How can an antibody hold a surface that is greasy and acidic at once? Acyl carrier protein from Actinomycetota poses that problem: at this site leucine and valine side chains sit among glutamates and aspartates. A binder must cover the greasy patch while giving the acids partners, or at least not crowding them with more negative charge. The binder here is an antibody Fv, made of a VH and a VL chain. Every structure and every binding effect below comes from computation; nothing has been measured.

Target sequence: MALSQADVLAGIKEIVEEVAGIPAASIELDKNFTEDLEVDSLSMVEVVVACEERFGVKIPDEKVTELATVGDAVNFIVNAAA

Starting Fv: VH: QVQLQQSGAELAKPGASVNLSCKASGYTSDNYVMHWVKQRPGQGLEWIGYIFPRYGLISYNQQFKDKATLTADKSSSTAYMQLSRLTYEDSSVYYCARHDFDGEDSSVQLDVWGTGTTVTVSS VL: DVLMTQIPLSLPVSLGDQASISCRSSQNLPPKRGNKYLEWYLQKPGQSPKLLIYKASNRASGVPDRFSGSGSGTDFTLKISRVEAEDLGVYYCFQSATKNKTFGSGTKLEIK

Modelled complex:
Amino acid sequence: MALSQADVLAGIKEIVEEVAGIPAASIELDKNFTEDLEVDSLSMVEVVVACEERFGVKIPDEKVTELATVGDAVNFIVNAAA
Amino acid sequence: QVQLQQSGAELAKPGASVNLSCKASGYTSDNYVMHWVKQRPGQGLEWIGYIFPRYGLISYNQQFKDKATLTADKSSSTAYMQLSRLTYEDSSVYYCARHDFDGEDSSVQLDVWGTGTTVTVSS
Amino acid sequence: DVLMTQIPLSLPVSLGDQASISCRSSQNLPPKRGNKYLEWYLQKPGQSPKLLIYKASNRASGVPDRFSGSGSGTDFTLKISRVEAEDLGVYYCFQSATKNKTFGSGTKLEIK
Repeated sequence: MALSQADVLAGIKEIVEEVAGIPAASIELDKNFTEDLEVDSLSMVEVVVACEERFGVKIPDEKVTELATVGDAVNFIVNAAA
Repeated sequence: QVQLQQSGAELAKPGASVNLSCKASGYTSDNYVMHWVKQRPGQGLEWIGYIFPRYGLISYNQQFKDKATLTADKSSSTAYMQLSRLTYEDSSVYYCARHDFDGEDSSVQLDVWGTGTTVTVSS
Repeated sequence: DVLMTQIPLSLPVSLGDQASISCRSSQNLPPKRGNKYLEWYLQKPGQSPKLLIYKASNRASGVPDRFSGSGSGTDFTLKISRVEAEDLGVYYCFQSATKNKTFGSGTKLEIK
């Protein structure tokens, strides 16, 4: 199951828009989920769960607070799926 | 049946700190979120913040981030709030209230409340 | 911060009346999964608040069907079709749609 960075980013944009109400157009790799995009911390849990389902990966509970930027999440998912 | 037991009334002097506790019983799911709410005498409700012990997530109302510190002990199902640098305006009833998070719905549904802890700041 | 303004501040009624309480947000509440994250609570005298309505229109468990919620965007309404004595107290709306959650100013439902 090989996932490109572009495919993972596109999927994360869809998930964050649906779950947290953040416009997909404002979601870029360098954006911090909670500070730049103002995603509520509880919505981050929803995002993580949706990402696990969408991309077929496991994201440990302790990792939820460590994935600060969109890029952090993309990199983690790409590496986890490899 | 879930119940929230809050610690007893506090009397403190200006400049001191107090520690409030909220113990959950009857249901100890990993997925509950504990919120704290302030109510001054005869006044409305103010949301202080929450702690989600499973993930170690904490969120504060910006007006309270330098006033309140939230912690929790998962093994005892107890949430704590420390109020620091107390002033007369901190005299209030403080509620804990739980939100049973289901992973698909982050709407804050505070369906179980403690009875409140009265904090009185007096010289 | 999202300011939640309730109208009226005090609502005197006779038992059996219909009551309507308005809650307005200072900015549009973004939907999440198609839902509006606005809740209603009742605080009876000397008691802790009690959840009545969640996601704008869903009744919490045990809440009588005379309570209904509606609204979208910036304007939300709680209606009570026939006020009973146990309905008296202060009603608060609460928005949980944004990072910094906020309660409304409160509406006191009281006997004329």

Numbers run sequentially along each chain, not by an antibody scheme. Binder residues carry the label VH or VL; residues without one belong to the target. Ser41 is the conserved serine that normally carries the protein's prosthetic group. In the starting model, VH Tyr50, VH Phe52 and VH Phe101 cover Leu42, VH Arg54 pairs with Asp61, and VL Arg33 pairs with Glu46.

In the first round, VH L57I reshapes a greasy side chain in CDR-H2. Does the branching matter?

Prediction: the swap is expected to leave affinity about unchanged, so the starting design stays the best design so far. VH Leu57 touches Ser41 and Thr65; VH Ile57 keeps only Ser41, while VL Arg33 gains a salt bridge with Glu18. The two side chains are similarly greasy, which probably explains the small effect.

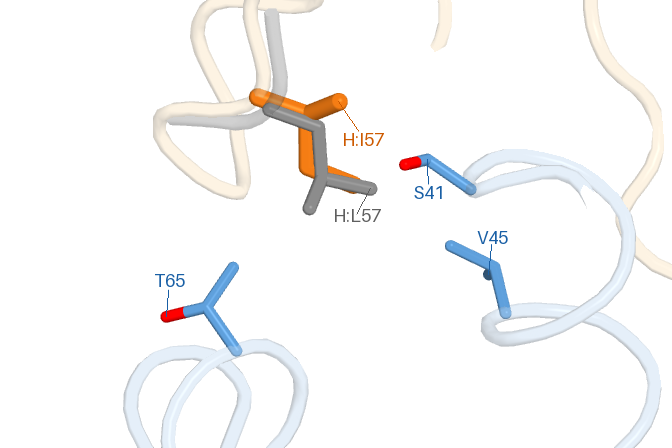
VH L57I, with the old side chain in gray, the new one in orange, and target residues Ser41, Val45 and Thr65 in blue. These views use one predicted model apiece and draw its polar contacts as dashes; the text follows the consensus of the predictions, so the two can differ.

What happens when the same starting design takes VH Y55S + VH S106E + VL K99T, in CDR-H2, CDR-H3 and CDR-L3?

Prediction: the trio is expected to reduce affinity strongly, and it is dropped. VH Tyr55 covers Val45, Asp61 and Val64; VH Ser55 holds none of them. VH Ser106 touches Leu42 and hydrogen-bonds to Ser43 and Glu46, whereas VH Glu106 is left only near Glu46. VL Thr99 trades a hydrogen bond to the backbone of Thr34 for one to that of Glu38. Lost aromatic surface and an acid placed near an acid are likely contributors, but the round cannot separate them.

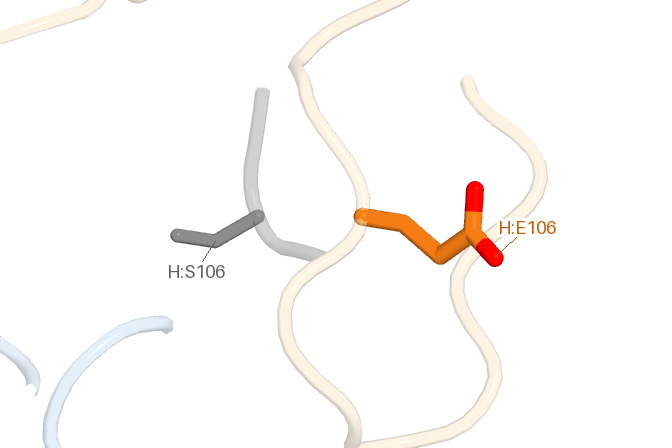
VH S106E, with the old binder laid onto the new pose and no target residue close enough to be drawn.

Now VH L57I returns, paired with VL K99I in CDR-L3. Can a greasy side chain replace that lysine?

Prediction: the pair is expected to enhance affinity, and both swaps are carried forward. VL Lys99 makes a hydrogen bond to the backbone of Thr34; VL Ile99 instead lies against Glu38, Val39 and Asp40. VH Ile57 touches Ser41 and Thr65, as the leucine did. Since VH L57I alone changed little, the gain probably comes mostly from VL K99I, through its broader nonpolar contact.

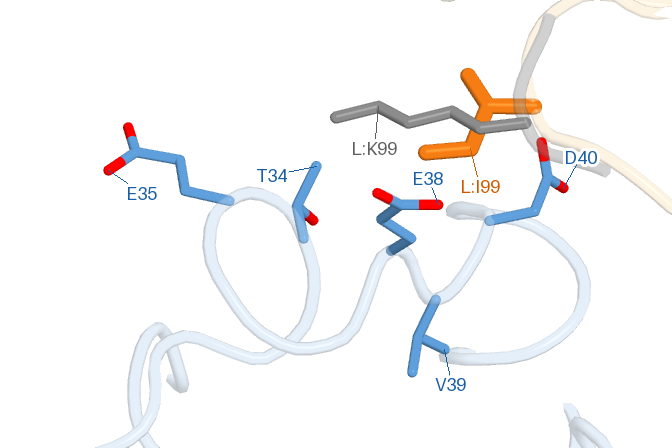
VL K99I, with target residues Thr34, Glu35, Glu38, Val39 and Asp40.

Would VH Y55N + VH S106K, a polar side chain in CDR-H2 and a positive one in CDR-H3, suit the acidic surface?

Prediction: the pair is expected to reduce affinity strongly, and it is dropped. The model gives no reliable placement for the variant, so there are no new contacts to read. What is at stake is clear: the cover VH Tyr55 gives Val45, Asp61 and Val64, and the VH Ser106 hydrogen bonds to Ser43 and Glu46. Asparagine lacks tyrosine's aromatic surface, which may be part of the cause.

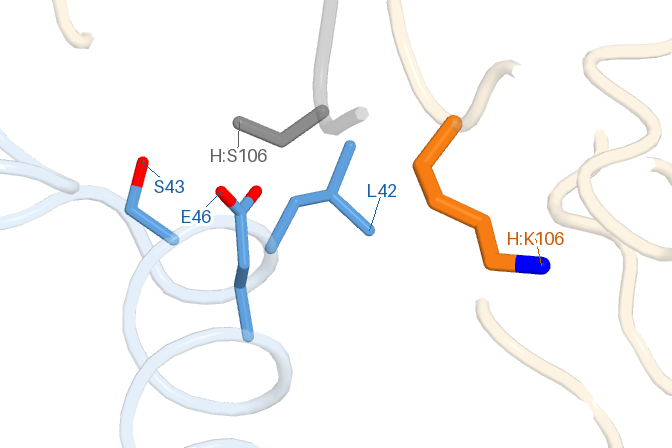
VH S106K, laid onto the earlier design's pose, with target residues Leu42, Ser43 and Glu46.

VL L38I changes one greasy residue for another in CDR-L1. Can so mild a swap matter?

Prediction: it is expected to enhance affinity, and it joins the best design so far. Yet neither VL Leu38 nor VL Ile38 has a steady contact with the target, so the contacts do not explain the gain.

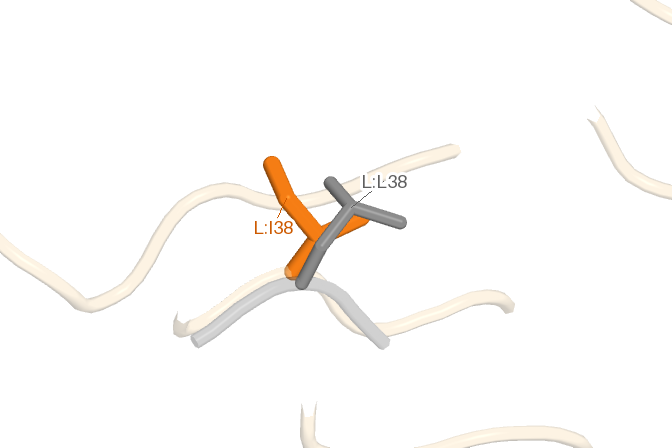
VL L38I, with no target residue close enough to be drawn.

The next round combines VH V33I in CDR-H1, VH F101T in CDR-H3 and VL K32R in CDR-L1. Do they work together?

Prediction: the trio is expected to reduce affinity strongly, and it is dropped. VH Ile33 gains a contact with Leu42, but VH Thr101 loses the phenylalanine's hold on Val45 and Glu46. VL Arg32 keeps Ala20 and the hydrogen bond to Ser43 but lets go of Val19. The smaller, non-aromatic threonine is a plausible main cause, though not an isolated one.

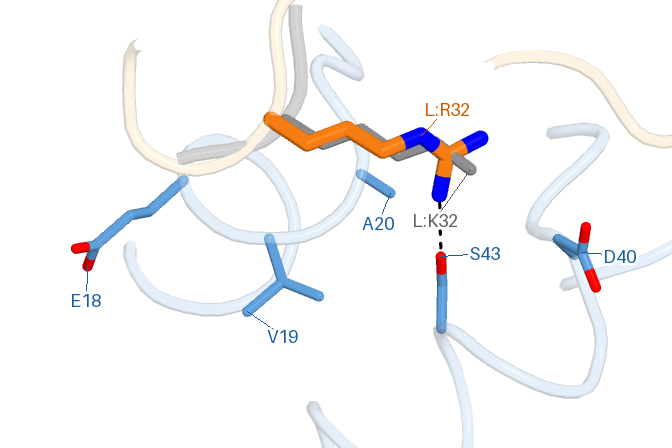
VL K32R, with target residues Glu18, Val19, Ala20, Asp40 and Ser43.

Suppose VH I57L restores the original leucine, together with VH E104S in CDR-H3. Does affinity move?

Prediction: the pair is expected to make no real difference, and the best design so far stands. VH Leu57 touches Thr65 as well as Ser41, where the isoleucine touches only Ser41. At 104, glutamate and serine alike sit at the margin near Glu46, so little contact is at stake there.

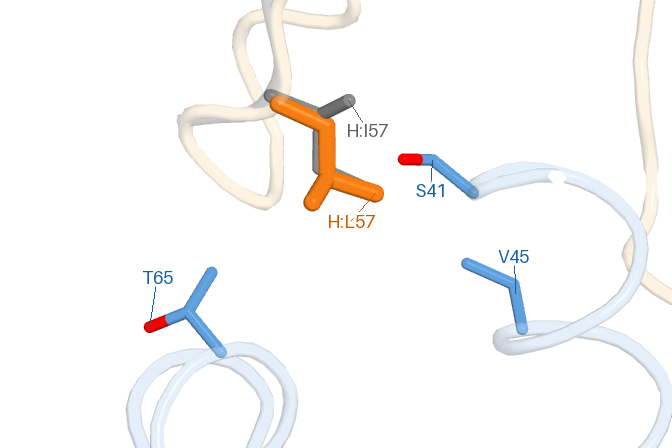
VH I57L, with target residues Ser41, Val45 and Thr65.

VH D105F puts an aromatic ring in CDR-H3 in place of an acid. Is more greasy contact better?

Prediction: this single swap is expected to reduce affinity, and it is dropped. VH Asp105 is only marginally near Glu46, while VH Phe105 covers Glu46 and Val49. Its neighbors pay: VH Ser106 loses Leu42 and its hydrogen bond to Ser43, and VH Phe101 loses Glu46. New bonds from VL Lys36 to Glu46 and from VL Tyr37 to the backbone of Val19 apparently do not make up for this, perhaps because the bulky ring disturbs the loop.

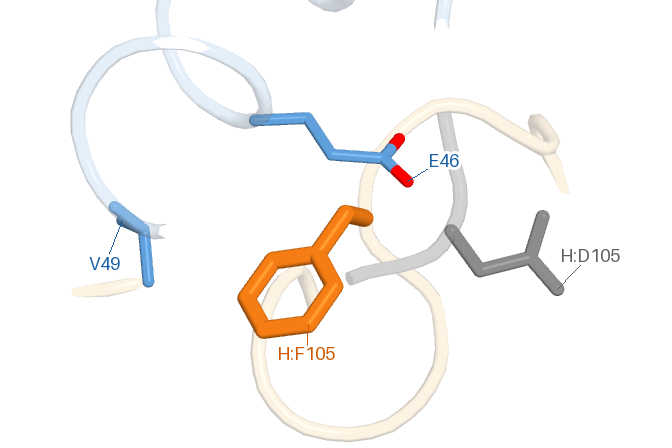
VH D105F, with target residues Glu46 and Val49.

What of VH Y50W + VH Y55F in CDR-H2, with VH G103I in CDR-H3?

Prediction: the trio is expected to reduce affinity strongly, and it is dropped. On paper much survives: VH Trp50 touches Ser41 and Leu42, VH Phe55 keeps Val45, Asp61 and Val64, and VH Ile103 reaches Val49. The visible losses are the VH Ser106 hydrogen bond to Ser43 and the contact of VL Ile99 with Val39. These seem too modest to account for so large a drop.

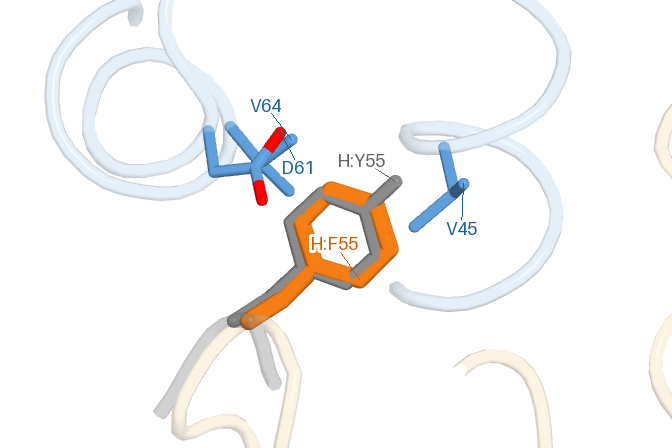
VH Y55F, with target residues Val45, Asp61 and Val64.

Now consider VH Y50F in CDR-H2, VH D105R in CDR-H3 and VL R33F in CDR-L1. Does the new arginine make up for the lost one?

Prediction: the trio is expected to reduce affinity strongly, and it is dropped. The whole pose shifts. VH Phe50 keeps Leu42 and VH Arg105 pairs with Glu53, but VL Phe33 loses the salt bridge with Glu46 and the contacts with Glu18 and Val19, touching Gly21 instead. VH Arg54 also leaves Asp61 for Glu52. Phenylalanine has no charge to offer the acids, a likely part of the problem.

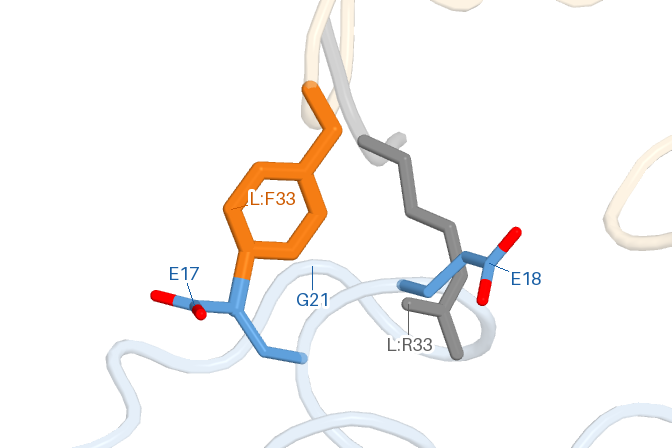
VL R33F, with the old binder laid onto the new pose and target residues Glu17, Glu18 and Gly21.

VH I57V + VL I99L makes two conservative changes, in CDR-H2 and CDR-L3. Are they harmless?

Prediction: the pair is expected to reduce affinity, and it is dropped. VH Val57 still touches Ser41. VL Leu99 keeps Glu38 and Asp40 but loses Val39, and VH Ser106 loses its hydrogen bond to Ser43. Shape may matter here even when greasiness is retained, but the round does not say at which position.

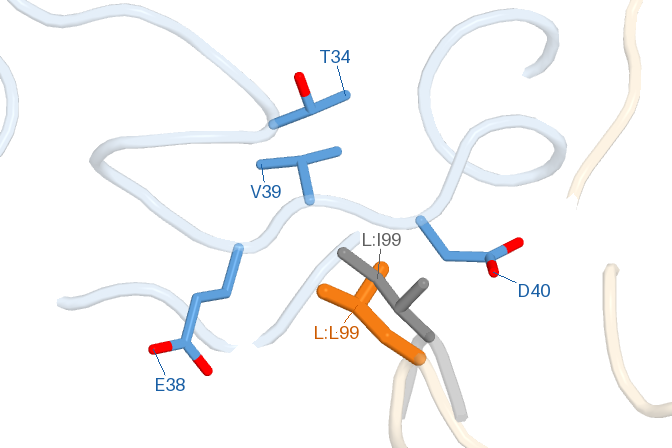
VL I99L, with target residues Thr34, Glu38, Val39 and Asp40.

How does the interface take VH Y55A in CDR-H2 with VL R33H in CDR-L1?

Prediction: the pair is expected to reduce affinity strongly, and it is dropped. VH Ala55 keeps only Val64 of the tyrosine's three partners. VL His33 holds on to Glu18 but loses Val19 and the salt bridge with Glu46. Both side chains are smaller than those they replace, which probably leaves surface uncovered.

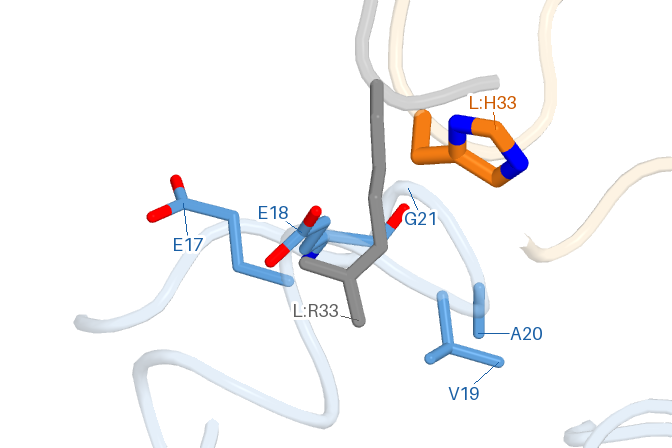
VL R33H, with the old binder laid onto the new pose and target residues Glu17, Glu18, Val19, Ala20 and Gly21.

VH Y32D in CDR-H1, VH E104S in CDR-H3 and VL P31V in CDR-L1 all fall at or beyond the rim. Can they matter?

Prediction: the trio is expected to enhance affinity, and all three swaps are carried forward. VH residue 32 has no steady target contact before or after, and VH 104 and VL 31 stay marginal. VL Lys32 gains a salt bridge with Asp40, a suitable match of charges, while VH Phe101 loses Glu46. VH E104S came with no real change earlier, so the other two are likelier sources, but neither is isolated.

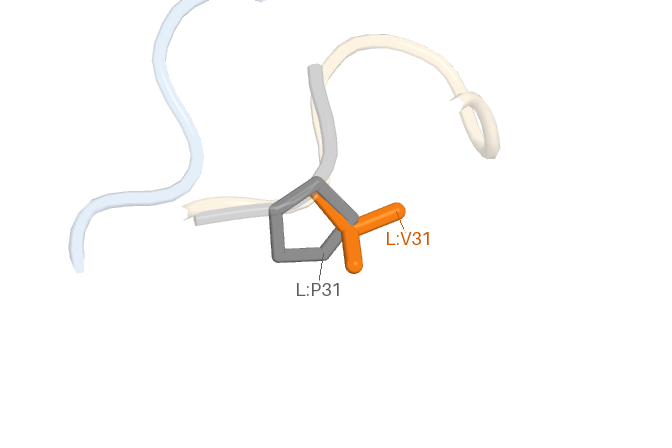
VL P31V, with no target residue close enough to be drawn.

With Asp61 close by, does VH Y55R help, alongside VH V108L in CDR-H3 and VL P30A in CDR-L1?

Prediction: the trio is expected to reduce affinity strongly, and it is dropped. VH Arg55 does pair with Asp61 and touches Val45, but it loses Val64, and VH Arg54 loses its own salt bridge with Asp61. One charge pair seems merely to replace another, at the cost of aromatic cover. The swaps at VH 108 and VL 30 alter only marginal contacts.

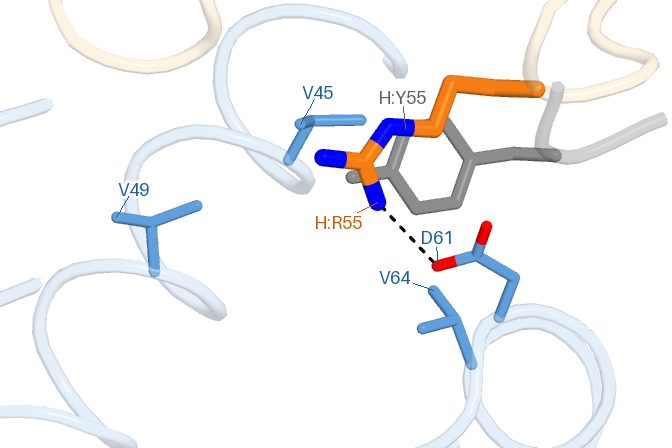
VH Y55R, with target residues Val45, Val49, Asp61 and Val64.

VH F52W enlarges an aromatic side chain in CDR-H2. Does the extra surface pay?

Prediction: it is expected to leave affinity about unchanged, so the best design so far stays. VH Phe52 covers Leu42; VH Trp52 covers Leu42 and Val45, and VH Val33 and VH His99 also reach Leu42. Both side chains are aromatic and greasy, so the site seems to accept either.

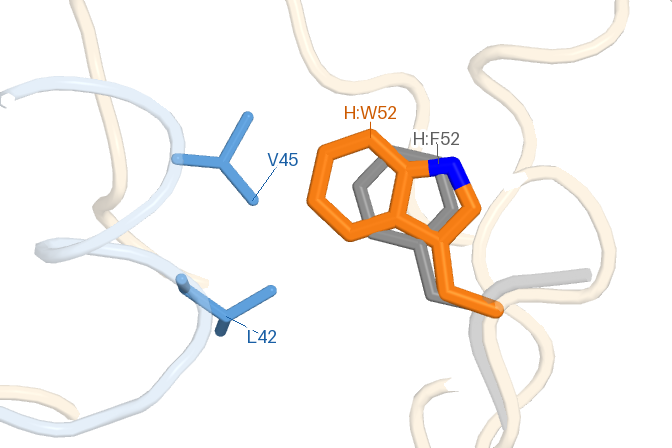
VH F52W, with target residues Leu42 and Val45.

Last, VH Y55D + VH D105Y moves an acid into CDR-H2 and an aromatic into CDR-H3. Is that a fair trade?

Prediction: the pair is expected to reduce affinity, and it is dropped. VH Asp55 is barely near Val45, and VH Arg54 loses Asp61 altogether. VH Tyr105 remains marginal near Glu46, so it returns little. An acid beside Asp61 is a likely source of repulsion.

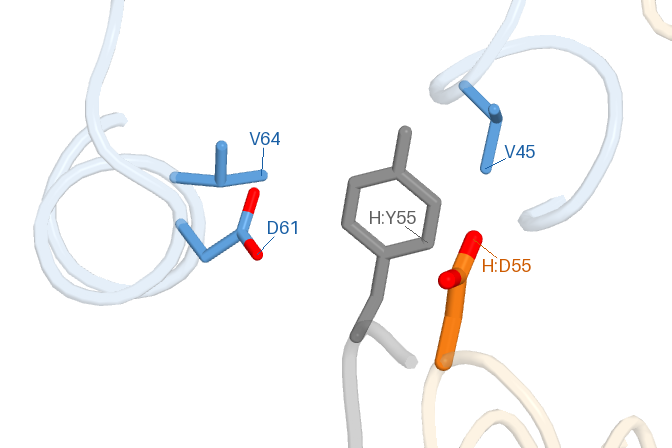
VH Y55D, with target residues Val45, Asp61 and Val64.

The best design overall therefore carries VH Y32D, VH L57I, VH E104S, VL P31V, VL L38I and VL K99I, and is expected to enhance affinity strongly over the start.

Final Fv: VH: QVQLQQSGAELAKPGASVNLSCKASGYTSDNDVMHWVKQRPGQGLEWIGYIFPRYGIISYNQQFKDKATLTADKSSSTAYMQLSRLTYEDSSVYYCARHDFDGSDSSVQLDVWGTGTTVTVSS VL: DVLMTQIPLSLPVSLGDQASISCRSSQNLPVKRGNKYIEWYLQKPGQSPKLLIYKASNRASGVPDRFSGSGSGTDFTLKISRVEAEDLGVYYCFQSATINKTFGSGTKLEIK

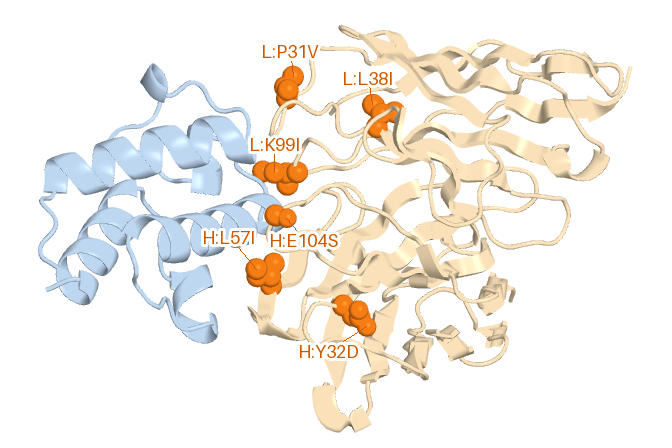
The whole final complex, with the target in pale blue, the binder in pale orange, and the side chains that differ from the start as orange spheres.

What does this target want from a binder? The predictions favor an aromatic core: tyrosine at VH 50, phenylalanine or tryptophan at VH 52, and phenylalanine at VH 101, set over Leu42 and Val45. They favor tyrosine at VH 55: all six replacements sit in rounds with reduced predicted affinity, though always with other swaps. Around that core the acids want positive partners: VH Arg54 for Asp61, VL Arg33 for Glu46, and VL Lys32 and VL Lys101 for Asp40. VH Ser106, small and hydrogen-bonding, is best kept, though it too was changed only in company. At VL 99 isoleucine looks better than lysine, and at VH 57 leucine and isoleucine seem interchangeable. What to avoid is new acid near Asp61 or Glu46, and bulk at VH 105, where phenylalanine alone is predicted to hurt. Finally, VL L38I is a reminder that a residue without target contacts can still shift the prediction.